Side-chain changes in a minibinder against 6-pyruvoyl-tetrahydropterin synthase

The target, 6-pyruvoyl-tetrahydropterin synthase from Caldisphaera: MNWKLCVSDNISVAMKIKSMGYDIHGHDIKITLCICEKAIDNKPVIDMETLQEKLSTFLKSINRKPLWEVTGNEGTFEDLLFYIKDNINIKNICQISAQIPNKEIYLEI

The starting minibinder, 71 residues long: SIRMTEAELRRKVDAKGRGWDITRSGDLYLVWSARDPGADIETDPTLDVVFRERDGILELIEANPDFDPFR

Co-folded model of the target and the binder:
């Protein structure tokens, strides 16, 4: 039996459409990060407030920035999720997702 | 097209209060605002306008069509 614990926060970034030219636009993105833990009786539960604080603190390094400068490459949603995975100091991550109105992308780990 | 100096842009943003911020990326000036009026820029920012700098002049190149902070 496993726990899946998820916390979320929002960022706002600039993105650009690469091909045919230059078109900068903004996205307000809900980031959700989940950890997977084995359920064990009488063990300390992961402090959800600490998990939330870690996510929110890390996301400040992305917030209000051009995404292509933060992630390198084209600065796509996929680049963003891999950047978070590779740089956030949180153990046992099993899912990271980005959500905008009517669209959502998941990275399963 | 809308043009101004960096000093003019910063003055306009300062007049809007603590819910506004400018960041720079190369020749781009990105202007952010809190989505909710009166909120802090940290709470729920959104990109409002983008200027490109050339020879000391900022030219507006992108704007949120639903919001014009410089009218």
């Amino acid at each position: 039996m496993n726990w899946k614990l998820c916390v979320s926060d929002n960022i706002s970034v600039a993105m650009k459409i690469k091909s045919m030219g230059y078109d900068i636009h903004g996205h307000d993105i809900k980031i959700t990060l989940c950890i997977c833990e084995k359920a064990i009786d009488n063990k300390p539960v992961i402090d959800m407030e600490t998990l939330q604080e870690k996510l929110s603190t890390f996301l400040k390094s992305i917030n209000r920035k051009p995404l292509w400068e933060v992630t390198g490459n084209e600065g796509t949603f996929e680049d963003l999720l891999f950047y978070i995975k590779d740089n956030i100091n949180i153990k046992n991550i099993c899912q990271i997702s980005a959500q905008i109105p009517n669209k959502e992308i998941y990275l399963e780990i | 097209s809308i043009r101004m100096t960096e000093a003019e842009l910063r003055r306009k943003v300062d007049a809007k209060g603590r819910g506004w911020d400018i960041t720079r990326s190369g020749d781009l000036y990105l202007v952010w605002s809190a989505r909710d009026p009166g909120a802090d820029i940290e709470t729920d920012p959104t990109l409002d306008v983008v200027f490109r700098e050339r020879d000391g002049i900022l030219e507006l190149i992108e704007a949120n069509p639903d919001f014009d902070p410089f009218r």

Nothing here is measured; every structure and outcome is a prediction.

The site spans the target's strand residues Ser12 to Ala14, its stretch from Ile24 to Asp28, its Asn63 to Pro66 loop, and its helical Trp68 and Glu69. The binder presents strands and loops to this surface. At the start, its Asp21 and Glu42 form salt bridges with target Arg64, while its Arg35 pairs with target Asp28. Each variant is made from the best design so far, called the parent.

1. Trp32Leu changes a residue in the binder's second strand that lies against target Ser12, Val13, Ala14, Arg64 and Lys65. The binder ends up with worse predicted binding, so the parent stays. No reliable bound arrangement emerges, and leucine is probably too small to span the target's strand and loop as tryptophan does.

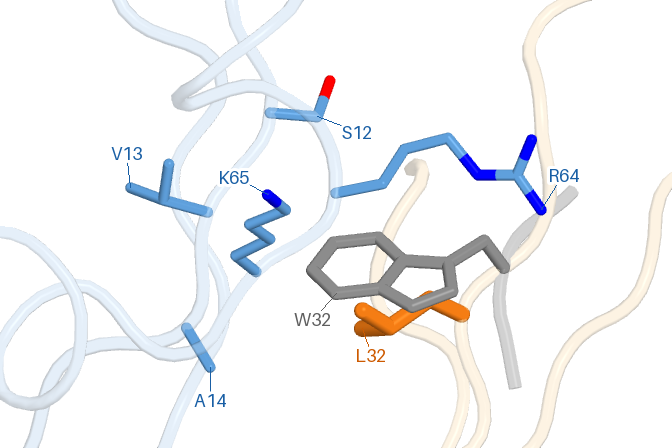
Trp32Leu, with the old side chain gray, the new one orange, and target Ser12, Val13, Ala14, Arg64 and Lys65 blue. These views use one predicted model apiece and draw its polar contacts as dashes; the discussion ignores those that don't recur across predictions.

2. Leu60Glu puts a charge on the fourth strand, where leucine has no lasting contact with the target. Set against the parent, it is predicted to be equivalent and is not kept. The binder shifts, but glutamate finds no regular partner either, which may be why it matters little.

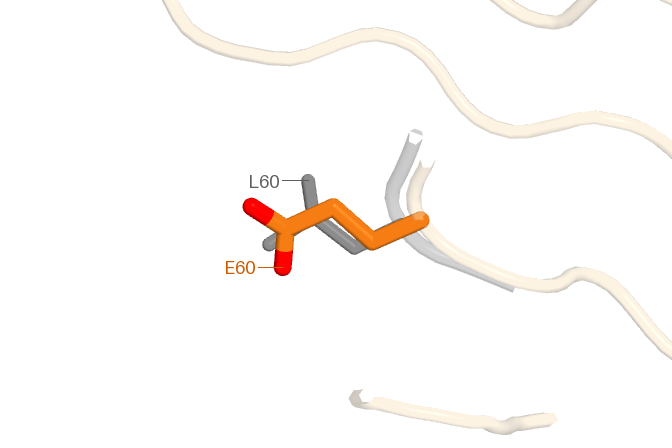
Leu60Glu, with no target residue near enough to draw.

3. Ile41Pro replaces a loop residue that rests on target Arg64. This variant is expected to bind about as tightly as the parent, which stays. Proline makes no persistent contact, the binder moves, and its Pro45 stops packing against target Ser12. The contacts do not explain why these losses cost so little.

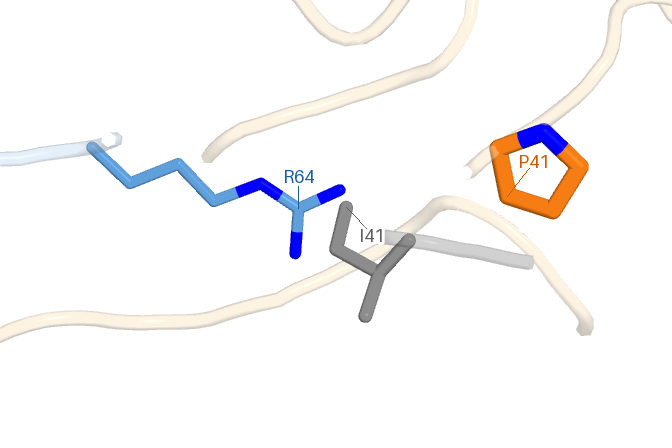
Ile41Pro beside target Arg64.

4. Glu62Ile removes a fourth-strand negative charge that sits near the target's equally negative Asp23. Modelled binding ends up about as before, and the change is dropped. Isoleucine meets target Ile24 as the binder repositions. Apparently, trading the repulsion for this hydrophobic contact is not enough to help.

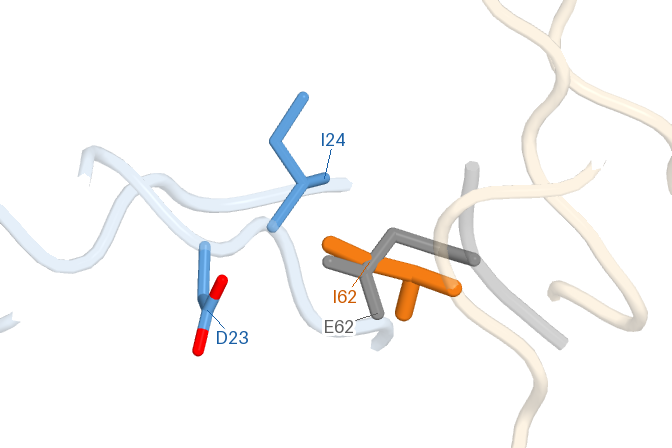
Glu62Ile with target Asp23 and Ile24.

5. Leu28Val shortens a second-strand side chain that only grazes target Ile24 and Trp68. Compared with the parent, the prediction is better, and this becomes the new parent. Valine packs against target Ile24 and the binder resettles: its Gly19 and Ser33 gain backbone hydrogen bonds with target Arg64, and its Leu30 reaches target Ala14. Binder Asp21 loses its salt bridge, and binder Pro45 leaves target Ser12. Valine suits strands and may seat this one better, though the gain could come from the wider rearrangement.

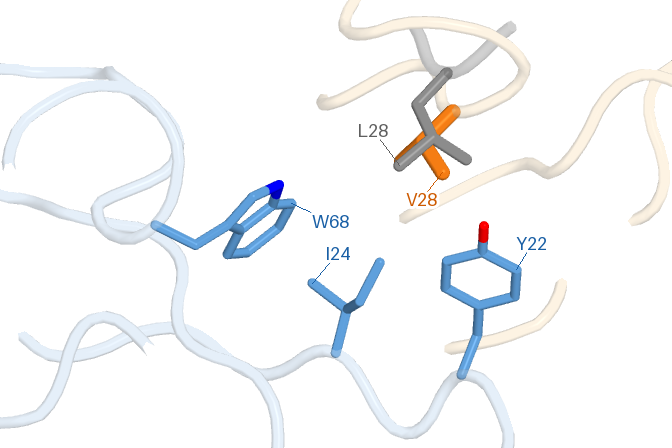
Leu28Val among target Tyr22, Ile24 and Trp68.

6. Pro45Ser alters a third-strand residue now lying on target Gly26 and His27. The variant is predicted to bind about as tightly as the parent and is set aside. Serine contacts target Arg64 in a shifted arrangement. That arginine regains binder Asp21, Ile41 and Glu42 as partners but loses binder Gly19 and Ser33, so the exchanges may roughly cancel.

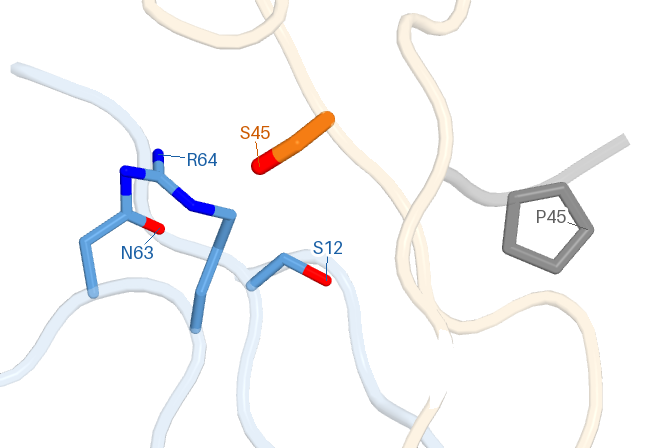
Pro45Ser near target Ser12, Asn63 and Arg64, with the old binder overlaid on the new pose.

7. Pro69Leu changes a loop residue near the binder's end that makes no sustained target contact. Predicted binding comes out much the same, so proline stays. Leucine does not engage the target either. Elsewhere, binder Ala39 picks up target Lys30 and binder Leu47 loses target Ala14, seemingly an even trade.

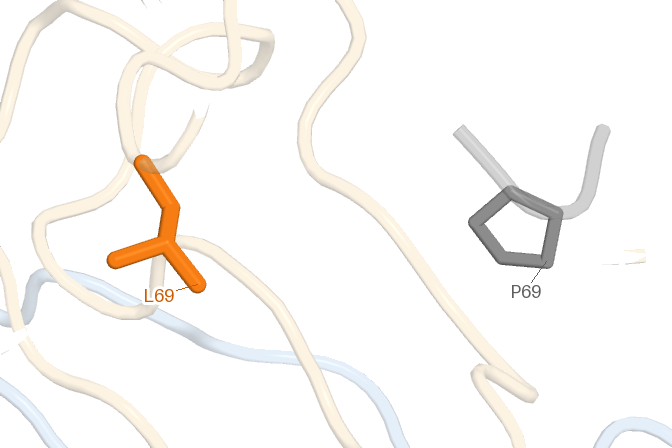
Pro69Leu, with the old binder overlaid on the new pose and no target residue close enough to show.

8. Pro45Lys puts a long, positive side chain in place of the proline on target Gly26 and His27. Relative to the parent, it is computed to be worse and is discarded. The binder cannot be placed with confidence, so the cause is uncertain. Since serine is tolerated, lysine's bulk or repulsion from target Arg64 is likelier than a need for proline.

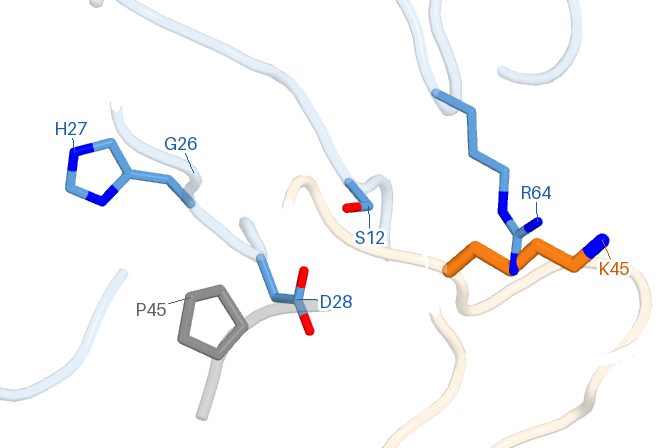
Pro45Lys overlaid on the parent's pose, with target Ser12, Gly26, His27, Asp28 and Arg64.

9. Glu62Tyr brings an aromatic ring to where glutamate just brushes target Tyr22, Asp23 and Ile24. This variant is predicted to bind far more tightly and becomes the parent. Tyrosine lies against target His25, and the binder shifts so that its Asp21, Ile41 and Glu42 engage target Arg64 in place of its Gly19 and Ser33. Isoleucine also removes the charge, without benefit in an earlier parent, which suggests that the ring's fit is what helps.

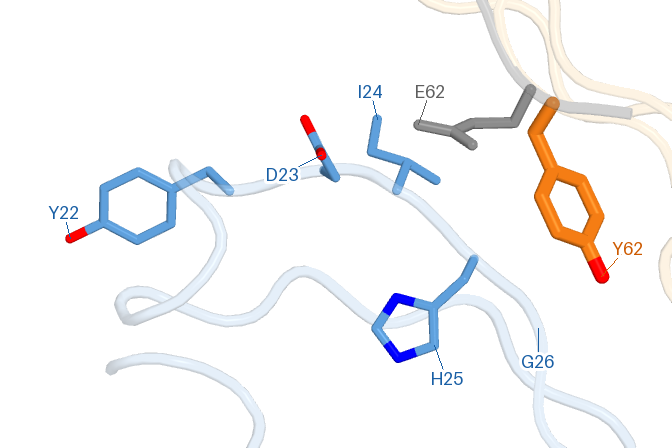
Glu62Tyr alongside target Tyr22 through Gly26.

10. Ile41Asn makes a polar residue of the isoleucine resting on target Arg64. The binder ends up worse in modelled binding, and isoleucine stays. Asparagine hydrogen-bonds to the arginine, but binder Glu42 loses its salt bridge there. Despite added packing by binder Pro45 and Tyr62, the new bond seems a poor substitute for nonpolar contact and charge pairing.

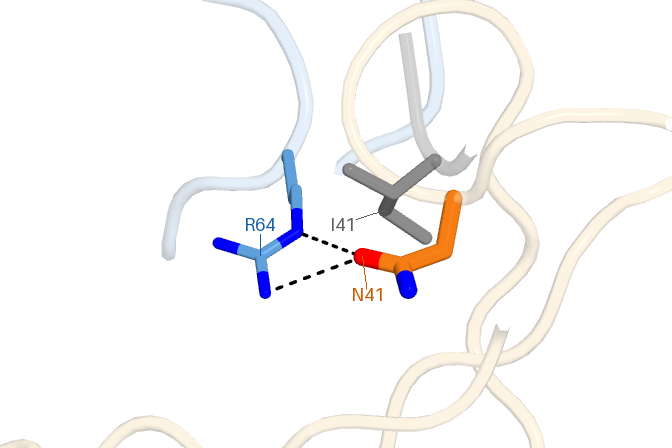
Ile41Asn next to target Arg64.

11. Ser25Leu replaces a first-strand serine that touches target Pro66 and hydrogen-bonds to target Trp68 and Glu69. Against the parent, the predicted result is worse, so it is not kept. Leucine packs against the same residues, but its side chain cannot hydrogen-bond, which is the likely cost. Binder Arg52 also pairs with target Asp23 while nearing the target's positive Lys16.

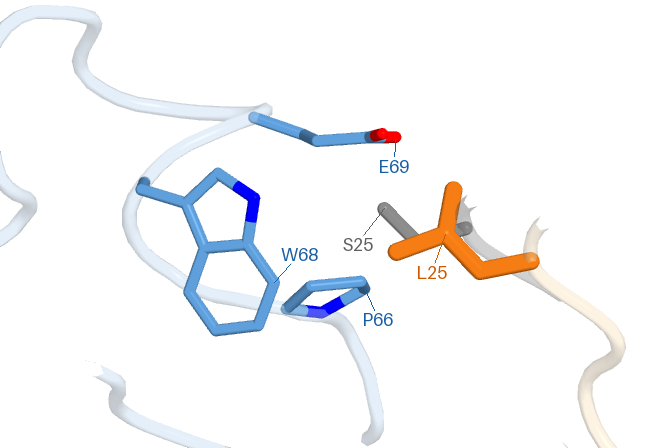
Ser25Leu with target Pro66, Trp68 and Glu69.

12. Trp32Tyr puts a smaller aromatic where tryptophan covers target Ser12 to Ala14, Arg64 and Lys65. The variant is expected to bind far less tightly than the parent and is dropped. Tyrosine keeps target Ser12 and Arg64 and hydrogen-bonds to the backbone of target Ala14, but gives up the remaining packing. Together with the leucine result, this suggests that tryptophan's broad double ring is what fits.

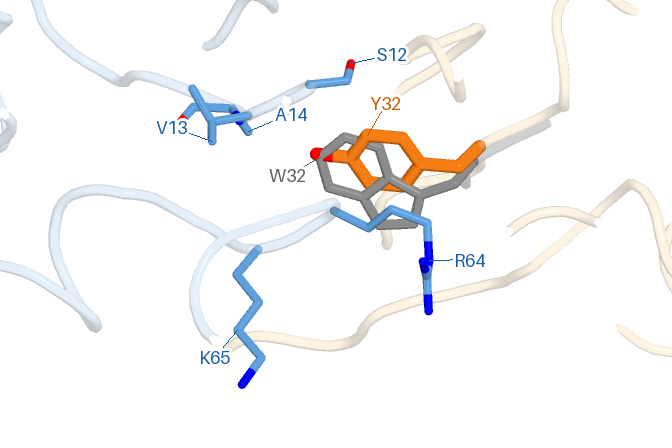
Trp32Tyr amid target Ser12, Val13, Ala14, Arg64 and Lys65.

13. Thr23Arg lengthens a first-strand residue that hardly reaches target Arg64 and Pro66. The binder ends up with better predicted binding, and the change carries forward. Arginine hydrogen-bonds to the backbone of target Arg64 and lies along target Lys65. Binder Trp32 gains hydrogen bonds to target Ser12, while binder Leu30 leaves target Ala14. The added contacts appear to outweigh having a positive charge near the lysine.

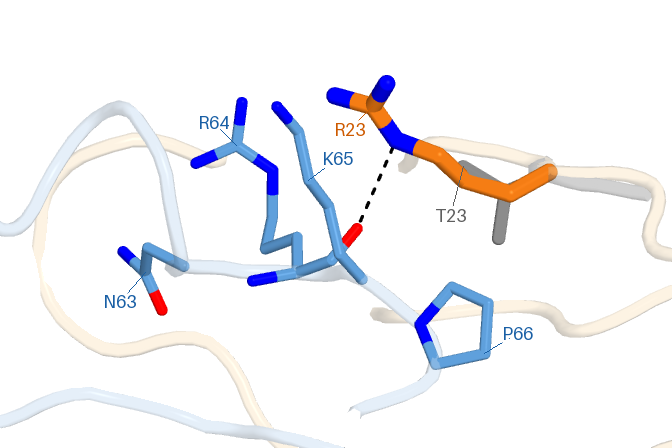
Thr23Arg beside target Asn63 through Pro66.

14. Leu47Arg introduces a charge where a third-strand leucine covers target Ala14, His25 and Gly26. Next to the parent, it is predicted to be far worse, so leucine stays. There is no trustworthy model of this complex, but a long, charged side chain plausibly fits badly on a patch suited to close nonpolar packing.

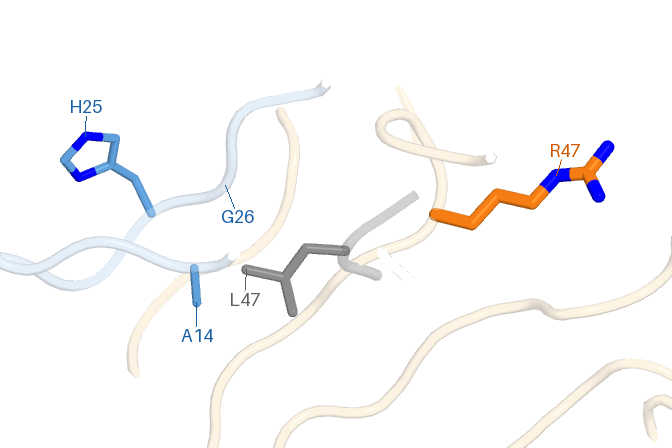
Leu47Arg overlaid on the parent's pose, with target Ala14, His25 and Gly26.

15. Ser33Thr adds a methyl group to a second-strand residue with no consistent target contact in this parent. The variant is computed to bind about as tightly and is not adopted. Threonine is similarly unengaged, so the methyl probably has little to act on.

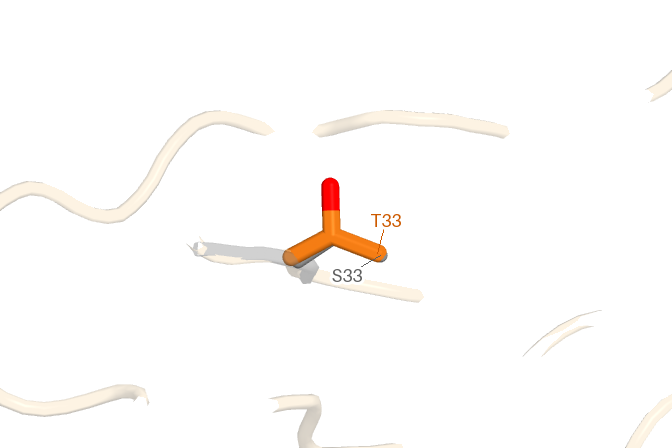
Ser33Thr, with no target residue within drawing range.

16. Ile41Pro returns in the current parent, where isoleucine again leans on target Arg64. Predicted binding ends up far worse, and the parent stays. Proline scarcely reaches the arginine, binder Asp21 loses its salt bridge to it, and binder Trp32 loses its bond to the backbone of target Ser12. New contacts with target Asn63 apparently do not compensate. The same change is neutral in the starting design, so the interface may have come to rely on this isoleucine.

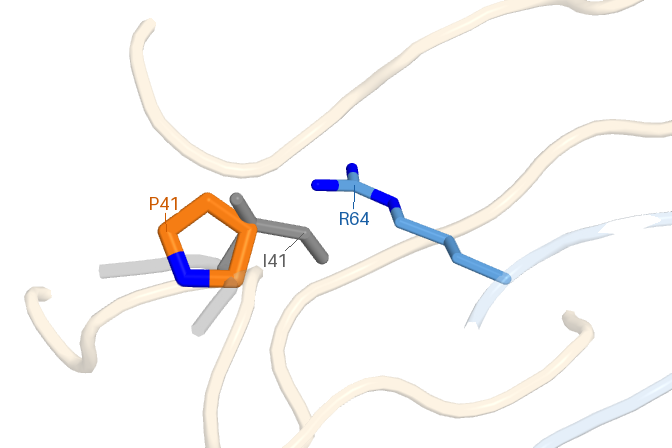
Ile41Pro in the current parent, with target Arg64.

The best design overall carries Thr23Arg/Leu28Val/Glu62Tyr. It is predicted to bind far better than the start, with a confidently modelled interface.

Its sequence: SIRMTEAELRRKVDAKGRGWDIRRSGDVYLVWSARDPGADIETDPTLDVVFRERDGILELIYANPDFDPFR

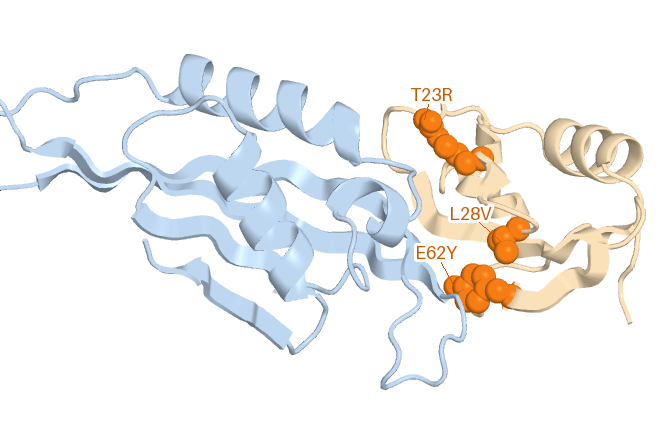
The final complex, with the target pale blue, the binder pale orange and the changed side chains as orange spheres.

The predictions favor a binder that surrounds the target's Arg64, with acidic Asp21 and Glu42 meeting its charge, nonpolar Trp32, Ile41 and Pro45 packing against it, and a long Arg23 reaching its backbone. Binder Trp32 also bridges to the target's Ser12 to Ala14 strand. Around target Ile24 and His25, they favor a compact Val28, a hydrophobic Leu47 and an aromatic Tyr62 on the binder. At the target's helix, they favor the binder's small, hydrogen-bonding Ser25.

The changes to avoid on the binder are smaller side chains at 32, proline or asparagine at 41, leucine at 25, and long positive residues at 45 or 47. Those tried at 33, 60 and 69, which lack lasting target contact, make little predicted difference. A change tolerated in one parent needs checking again once the interface has moved.